# A nanobody against a Bilophila amino acid-binding protein

The target is an amino acid-binding protein from Bilophila, possibly a single domain of it.

Target sequence: MSNDLITTVHDLVLESPIGAKAIAQAVGKPYSTLLREVNPYDTGAKLGAETLMHIMKTTGNVTPLEKMALEMGYRLEPAEGMGSTVRA

Starting nanobody, numbered sequentially along the chain: QLQLVESGGGLVQAGGSMRLSCAASGSSSSNQWGWHRQAPGKQRELVAAILEDVTYYDDSVKGRFTISRDNTKNTVYLQMNSLKVEDTAVYYCARPERGPGSTTYWGQGTQVTVSS

All structures and outcomes here are computed predictions, with no laboratory measurement behind them.

## Trial 1: P100->V

The edit replaces a proline in the binder's CDR3 loop. The starting design has no reliable pose, so the proline's contacts are unknown. P100->V is predicted to enhance affinity greatly and gives the new running best.

V100 rests against target T63 and E66. Valine probably suits this helical surface by offering a compact nonpolar group, and removing proline may also free the loop's backbone.

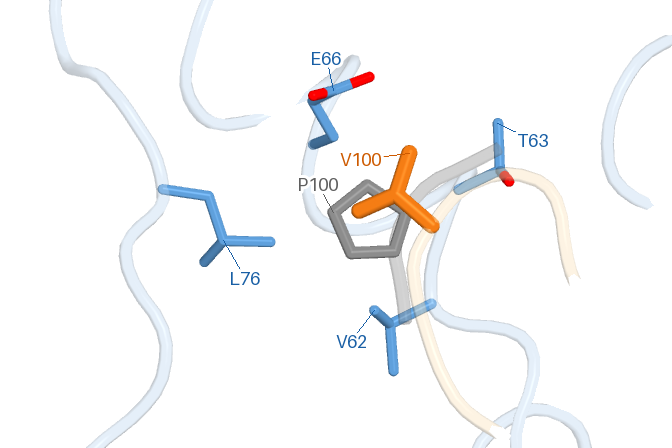
P100->V near target V62, T63, E66 and L76, with the old side chain gray, the new one orange and target residues blue. In every panel, a dashed line is a polar contact in that particular model; the text goes by what most predictions agree on, which may be fewer bonds.

## Trial 2: S102->G

Binder S102, in CDR3, lies against target N61. Following S102->G, the target is expected to be bound about as well as by the running best, which stays unchanged.

Glycine only grazes target N61 and T63, suggesting that the serine's contact contributes little.

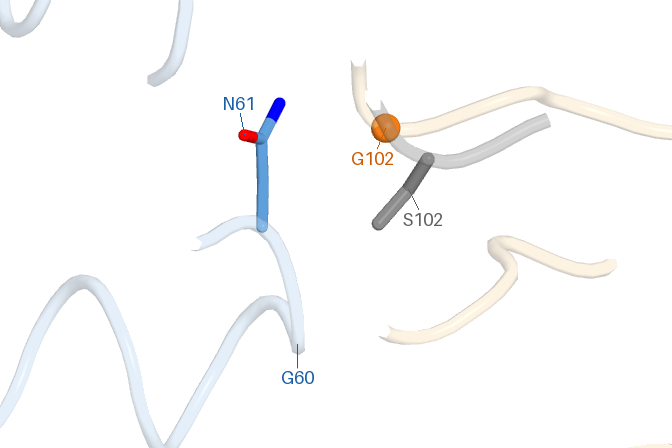
S102->G beside target G60 and N61.

## Trial 3: Y56->L

Binder Y56, in CDR2, contacts K21 and A22 on a target helix. Following Y56->L, the modelled complex is less stable, so tyrosine stays.

Leucine reaches the same residues, but neighboring binder T55 loses its backbone hydrogen bond to target Q25. The broad aromatic ring may help hold this stretch of CDR2 in position.

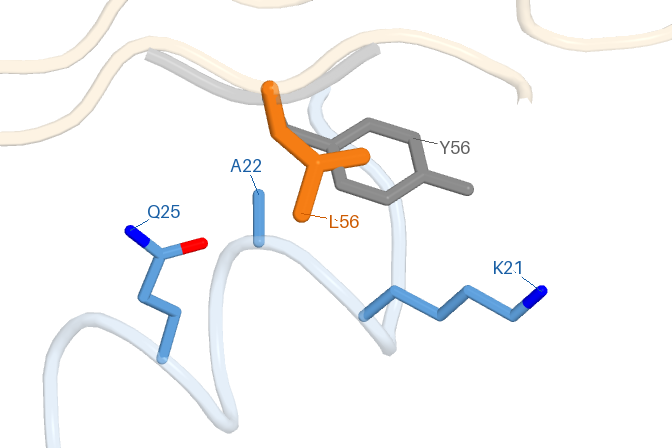
Y56->L beside target K21, A22 and Q25.

## Trial 4: P96->Y

Binder P96, in CDR3, sits against target loop residues P17 and I18. The predicted verdict on P96->Y is an improved binder, and the edit is carried forward.

Tyrosine keeps the I18 contact while the interface shifts around it. Binder E52, Y56 and W106 gain contacts with target K57, Q25 and P17, respectively. Binder Q32 and A49 leave target I18, and binder H36 loses its hydrogen bond to the target P17 backbone. The benefit may come from this overall reseating more than from the ring itself.

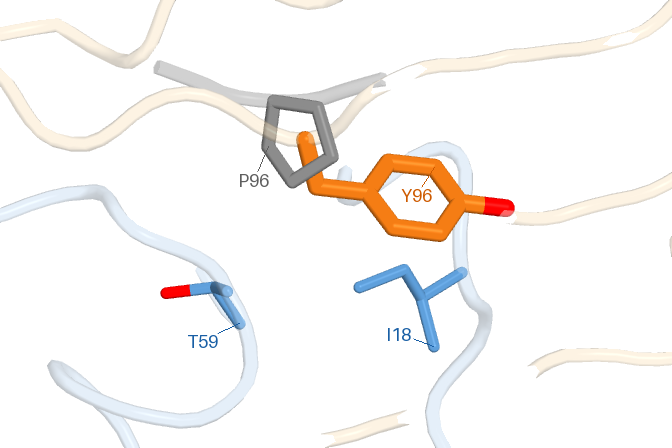
P96->Y near target I18 and T59, with the old binder laid onto the new pose.

## Trial 5: V100->L

Binder V100 touches target T63 and E66. With V100->L, predicted affinity is diminished versus the running best, and valine remains.

Leucine meets target V62 and E66, and binder V54 gains a contact with target Q25. Leucine is longer and branches farther from the backbone, which may make it a less snug fit.

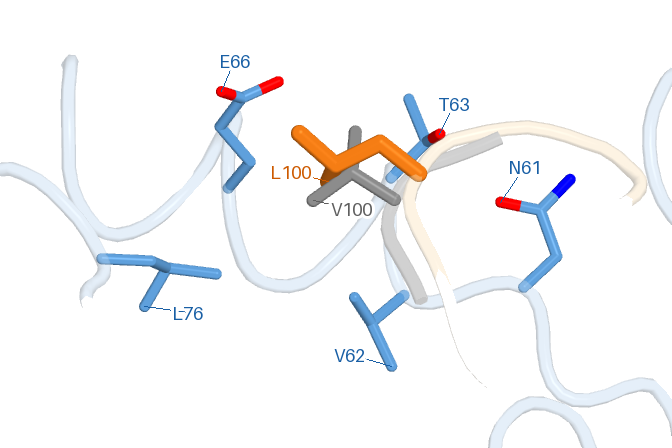
V100->L among target N61, V62, T63, E66 and L76.

## Trial 6: Y56->L + R98->S + G101->N

Binder Y56 now lies against target A22 and Q25. In CDR3, R98 contacts target G60 and V62, while the G101 backbone hydrogen-bonds to target N61 and T63. Relative to the running best, these edits make a far poorer binder in the prediction, and none is kept.

L56 retains its partners, S98 keeps only G60, and N101 bonds to T63 through backbone and side chain but loses N61. Binder Y96 gains target P17, but binder Q32, E52 and V54 lose contacts with target T58, K57 and A26, respectively. Y56->L was unfavorable alone and may contribute, though the loss cannot be divided among the edits.

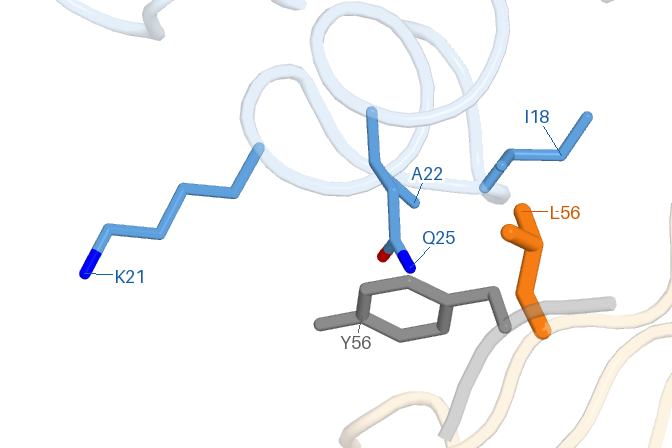
Y56->L near target I18, K21, A22 and Q25.

## Trial 7: E97->Y

Binder E97, in CDR3, only brushes target T59 and G60. Compared with the running best, E97->Y is predicted to reduce affinity and is dropped.

Tyrosine reaches target T85, while binder E52 loses target K57. Accommodating the ring may cost more elsewhere than its new contact returns.

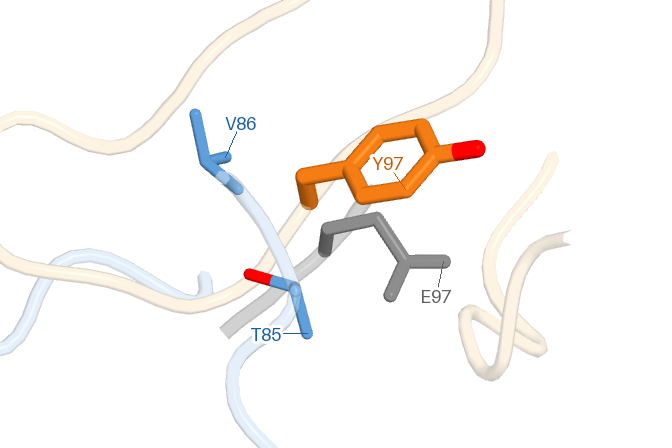
E97->Y beside target T85 and V86.

## Trial 8: V100->Y

This edit puts an aromatic ring where binder V100 meets target T63 and E66. Following V100->Y, the target is expected to be bound far worse than by the running best, so valine stays.

Like leucine, tyrosine contacts target V62 and E66. The larger penalty for the larger side chain suggests limited room here.

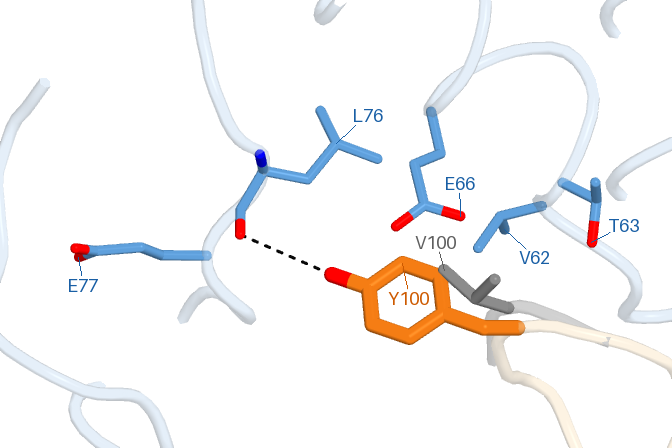
V100->Y among target V62, T63, E66, L76 and E77.

## Trial 9: Q32->N

Binder Q32, in CDR1, hydrogen-bonds to the backbone of target K57 and T58. Following Q32->N, the modelled complex is more stable, and this variant becomes the running best.

Asparagine makes the same bonds with a side chain one carbon shorter, and binder L51 gains contacts with target A22, A26 and T58. The shorter amide plausibly lets the surfaces draw closer.

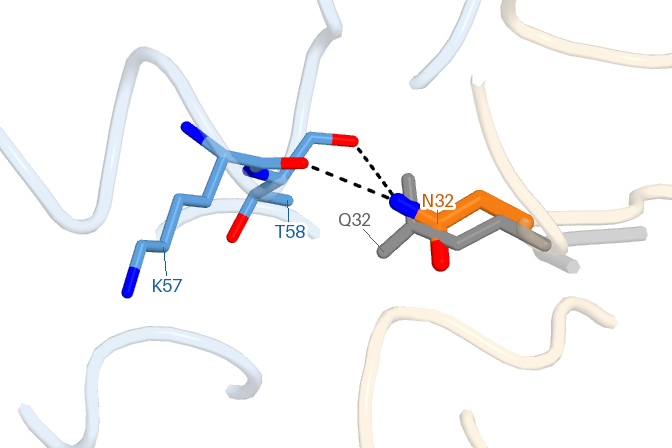
Q32->N beside target K57 and T58.

## Trial 10: L51->F + V54->I + R98->N

In the binder's CDR2, L51 nestles among target I18, A22, A26 and T58, and V54 touches target Q25 and A26. Binder R98 contacts target V62. The computed verdict is an impaired binder, and the edits are set aside.

F51 loses A22, I54 loses Q25, and N98 only skims target G60. Target K21 loses its contact with binder Y56 and its salt bridge with binder D59, and binder E52 leaves target K57. Extra bulk in CDR2 may push the surfaces apart, but R98->N could also be responsible.

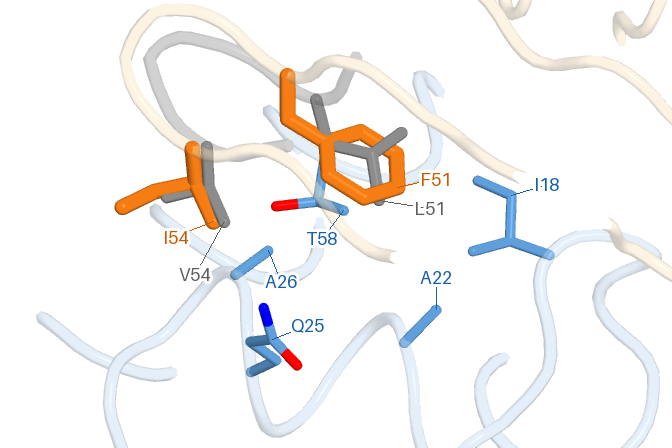
L51->F + V54->I among target I18, A22, Q25, A26 and T58.

## Trial 11: V100->I

This edit adds one carbon to binder V100, which contacts target T63 and E66. With V100->I, predicted affinity is retained, and the running best keeps valine.

Isoleucine rests on E66 alone, so side-chain contact with T63 seems dispensable. Unlike leucine and tyrosine, both valine and isoleucine branch at the beta carbon, next to the backbone. That shape may be what this position prefers.

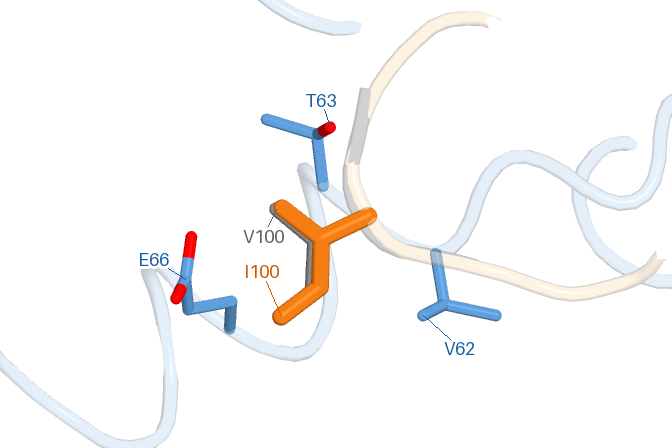
V100->I beside target V62, T63 and E66.

## Trial 12: S29->N + T55->L + S102->G

Binder S29, in CDR1, grazes target M82. The backbone of binder T55 hydrogen-bonds to target Q25, and binder S102 lies against target N61. Relative to the running best, the combination is predicted to make a better binder, and all three edits are carried forward.

Locally, little changes: N29 brushes target M82 and G83, L55 keeps the backbone bond, and G102 skims target G60 and N61. However, binder A24, G26 and S28 now form backbone-to-backbone hydrogen bonds with target A88, V86 and S84, respectively, much as paired beta strands do. This pairing probably explains the gain. S102->G was neutral alone on an earlier design, and no single edit can be credited.

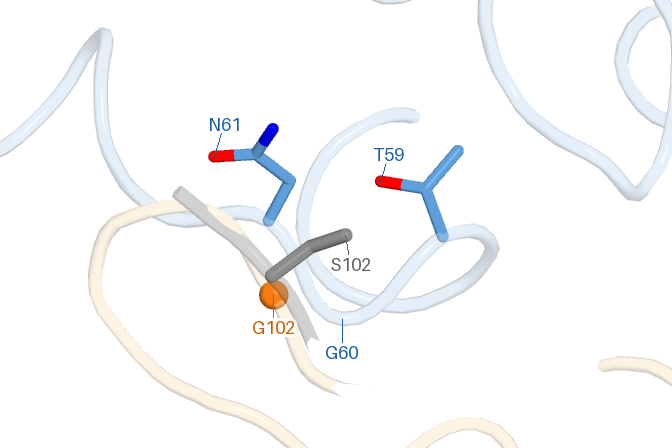
S102->G beside target T59, G60 and N61.

## Trial 13: R98->Y

Binder R98 now makes only glancing contact with target G60. R98->Y is predicted to reduce affinity compared with the running best, so arginine stays.

Tyrosine settles against target K57 and G60, but binder S28 loses its packing against target V86. Binder framework residue N74 also loses its packing and hydrogen bond with target R87. The ring may shift the binder enough to loosen its hold on the target's C-terminal tail.

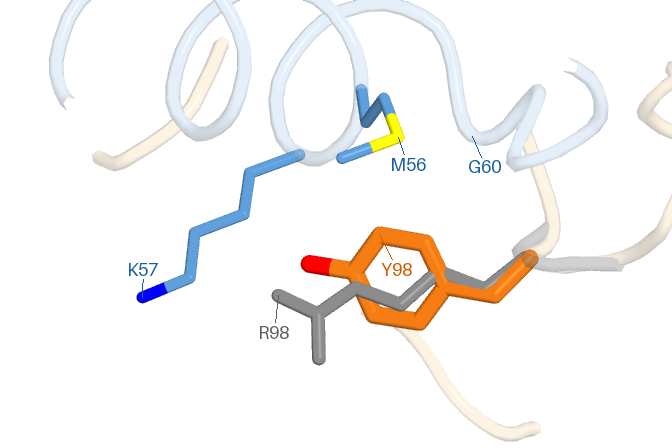
R98->Y near target M56, K57 and G60.

## Trial 14: E52->L

Binder E52, in CDR2, lies along target K57. Following E52->L, the target is expected to be bound about equally well, and the running best is unchanged.

Leucine touches target K57 and T58. The negative charge appears unnecessary, perhaps because either side chain can lean on lysine's hydrocarbon stem.

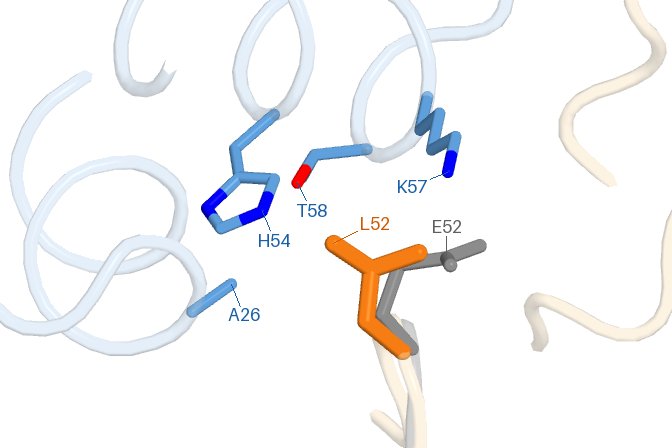
E52->L among target A26, H54, K57 and T58.

## Trial 15: S27->R

Binder S27, in CDR1, lightly contacts target S84 and T85. Following S27->R, the modelled complex is about equally stable, and serine is kept.

Arginine hydrogen-bonds to the backbone of target M82. The cost of immobilizing a long side chain and stripping away its water may cancel that bond's value.

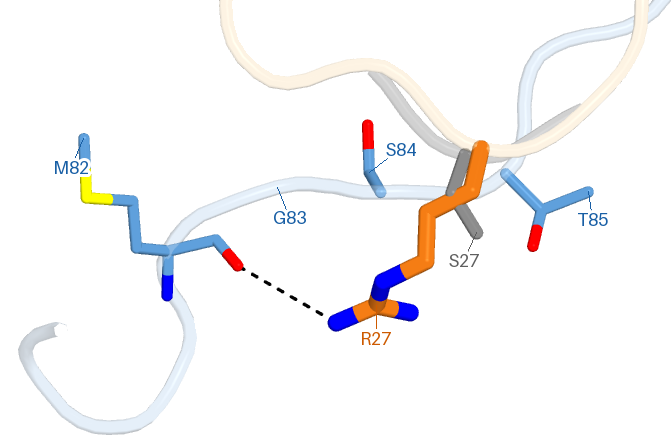
S27->R beside target M82, G83, S84 and T85.

## Trial 16: Y96->G + E97->Q + R98->Y

In the binder's CDR3, Y96 rests on target I18, while E97 and R98 graze target G60. The predicted verdict is a severely impaired binder, and the edits are discarded.

G96 has no steady contact, Q97 brushes target G60 and S84, and Y98 meets target K57, G60 and M82. Binder N29 gains packing with M82, but the backbone bonds from binder A24, G26 and S28 to the target's tail disappear. Losing both this pairing and the I18 contact is a plausible cause. R98->Y was unfavorable alone, but each edit's share here is unknown.

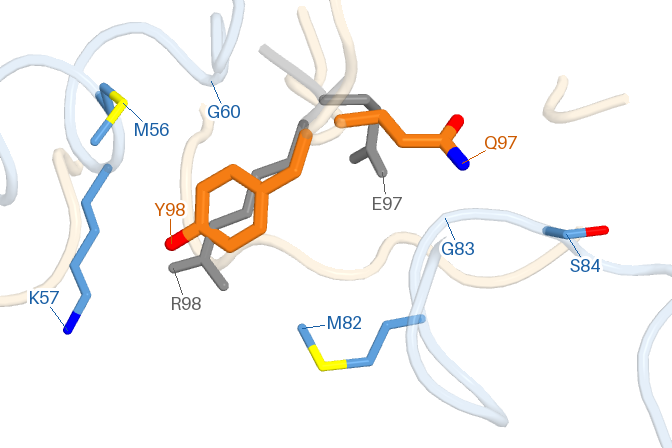
R98->Y + E97->Q near target K57, G60, M82 and S84.

## The best design

The best design is the trial 12 variant, carrying S29->N + Q32->N + T55->L + P96->Y + P100->V + S102->G. It is predicted to bind far better than the start, with a confidently modelled interface.

Final sequence: QLQLVESGGGLVQAGGSMRLSCAASGSSNSNNWGWHRQAPGKQRELVAAILEDVLYYDDSVKGRFTISRDNTKNTVYLQMNSLKVEDTAVYYCARYERGVGGTTYWGQGTQVTVSS

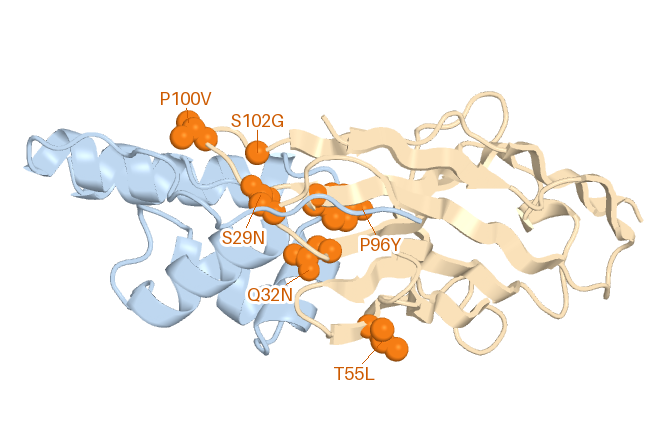
The whole final complex, with the target pale blue, the binder pale orange and side chains that differ from the start as orange spheres.

## What this target wants from a binder

In CDR3, the predictions favor a compact, beta-branched residue at binder position 100, valine or isoleucine, against target E66. The flanking binder glycines, G99 and G101, make backbone hydrogen bonds along target G60 to T63. Tyrosine is preferred over proline at binder 96, where it joins framework H36, L46 and W106 around target P17 and I18.

Elsewhere, they favor a short amide at binder 32 to reach the backbone of target K57 and T58, and tyrosine at binder 56 against target A22 and Q25. Binder L51 and V54 supply modest-sized nonpolar side chains nearby, and binder A24, G26 and S28 pair with the target's tail through their backbones. Binder positions 27, 52 and 102 tolerate the alternatives tried.

In the binder, the predictions disfavor proline, leucine or tyrosine at 100, leucine at 56, and tyrosine at 97 or 98. Enlarging 51 and 54, replacing G101 and removing the ring at 96 also look risky, although those edits appear only in combinations.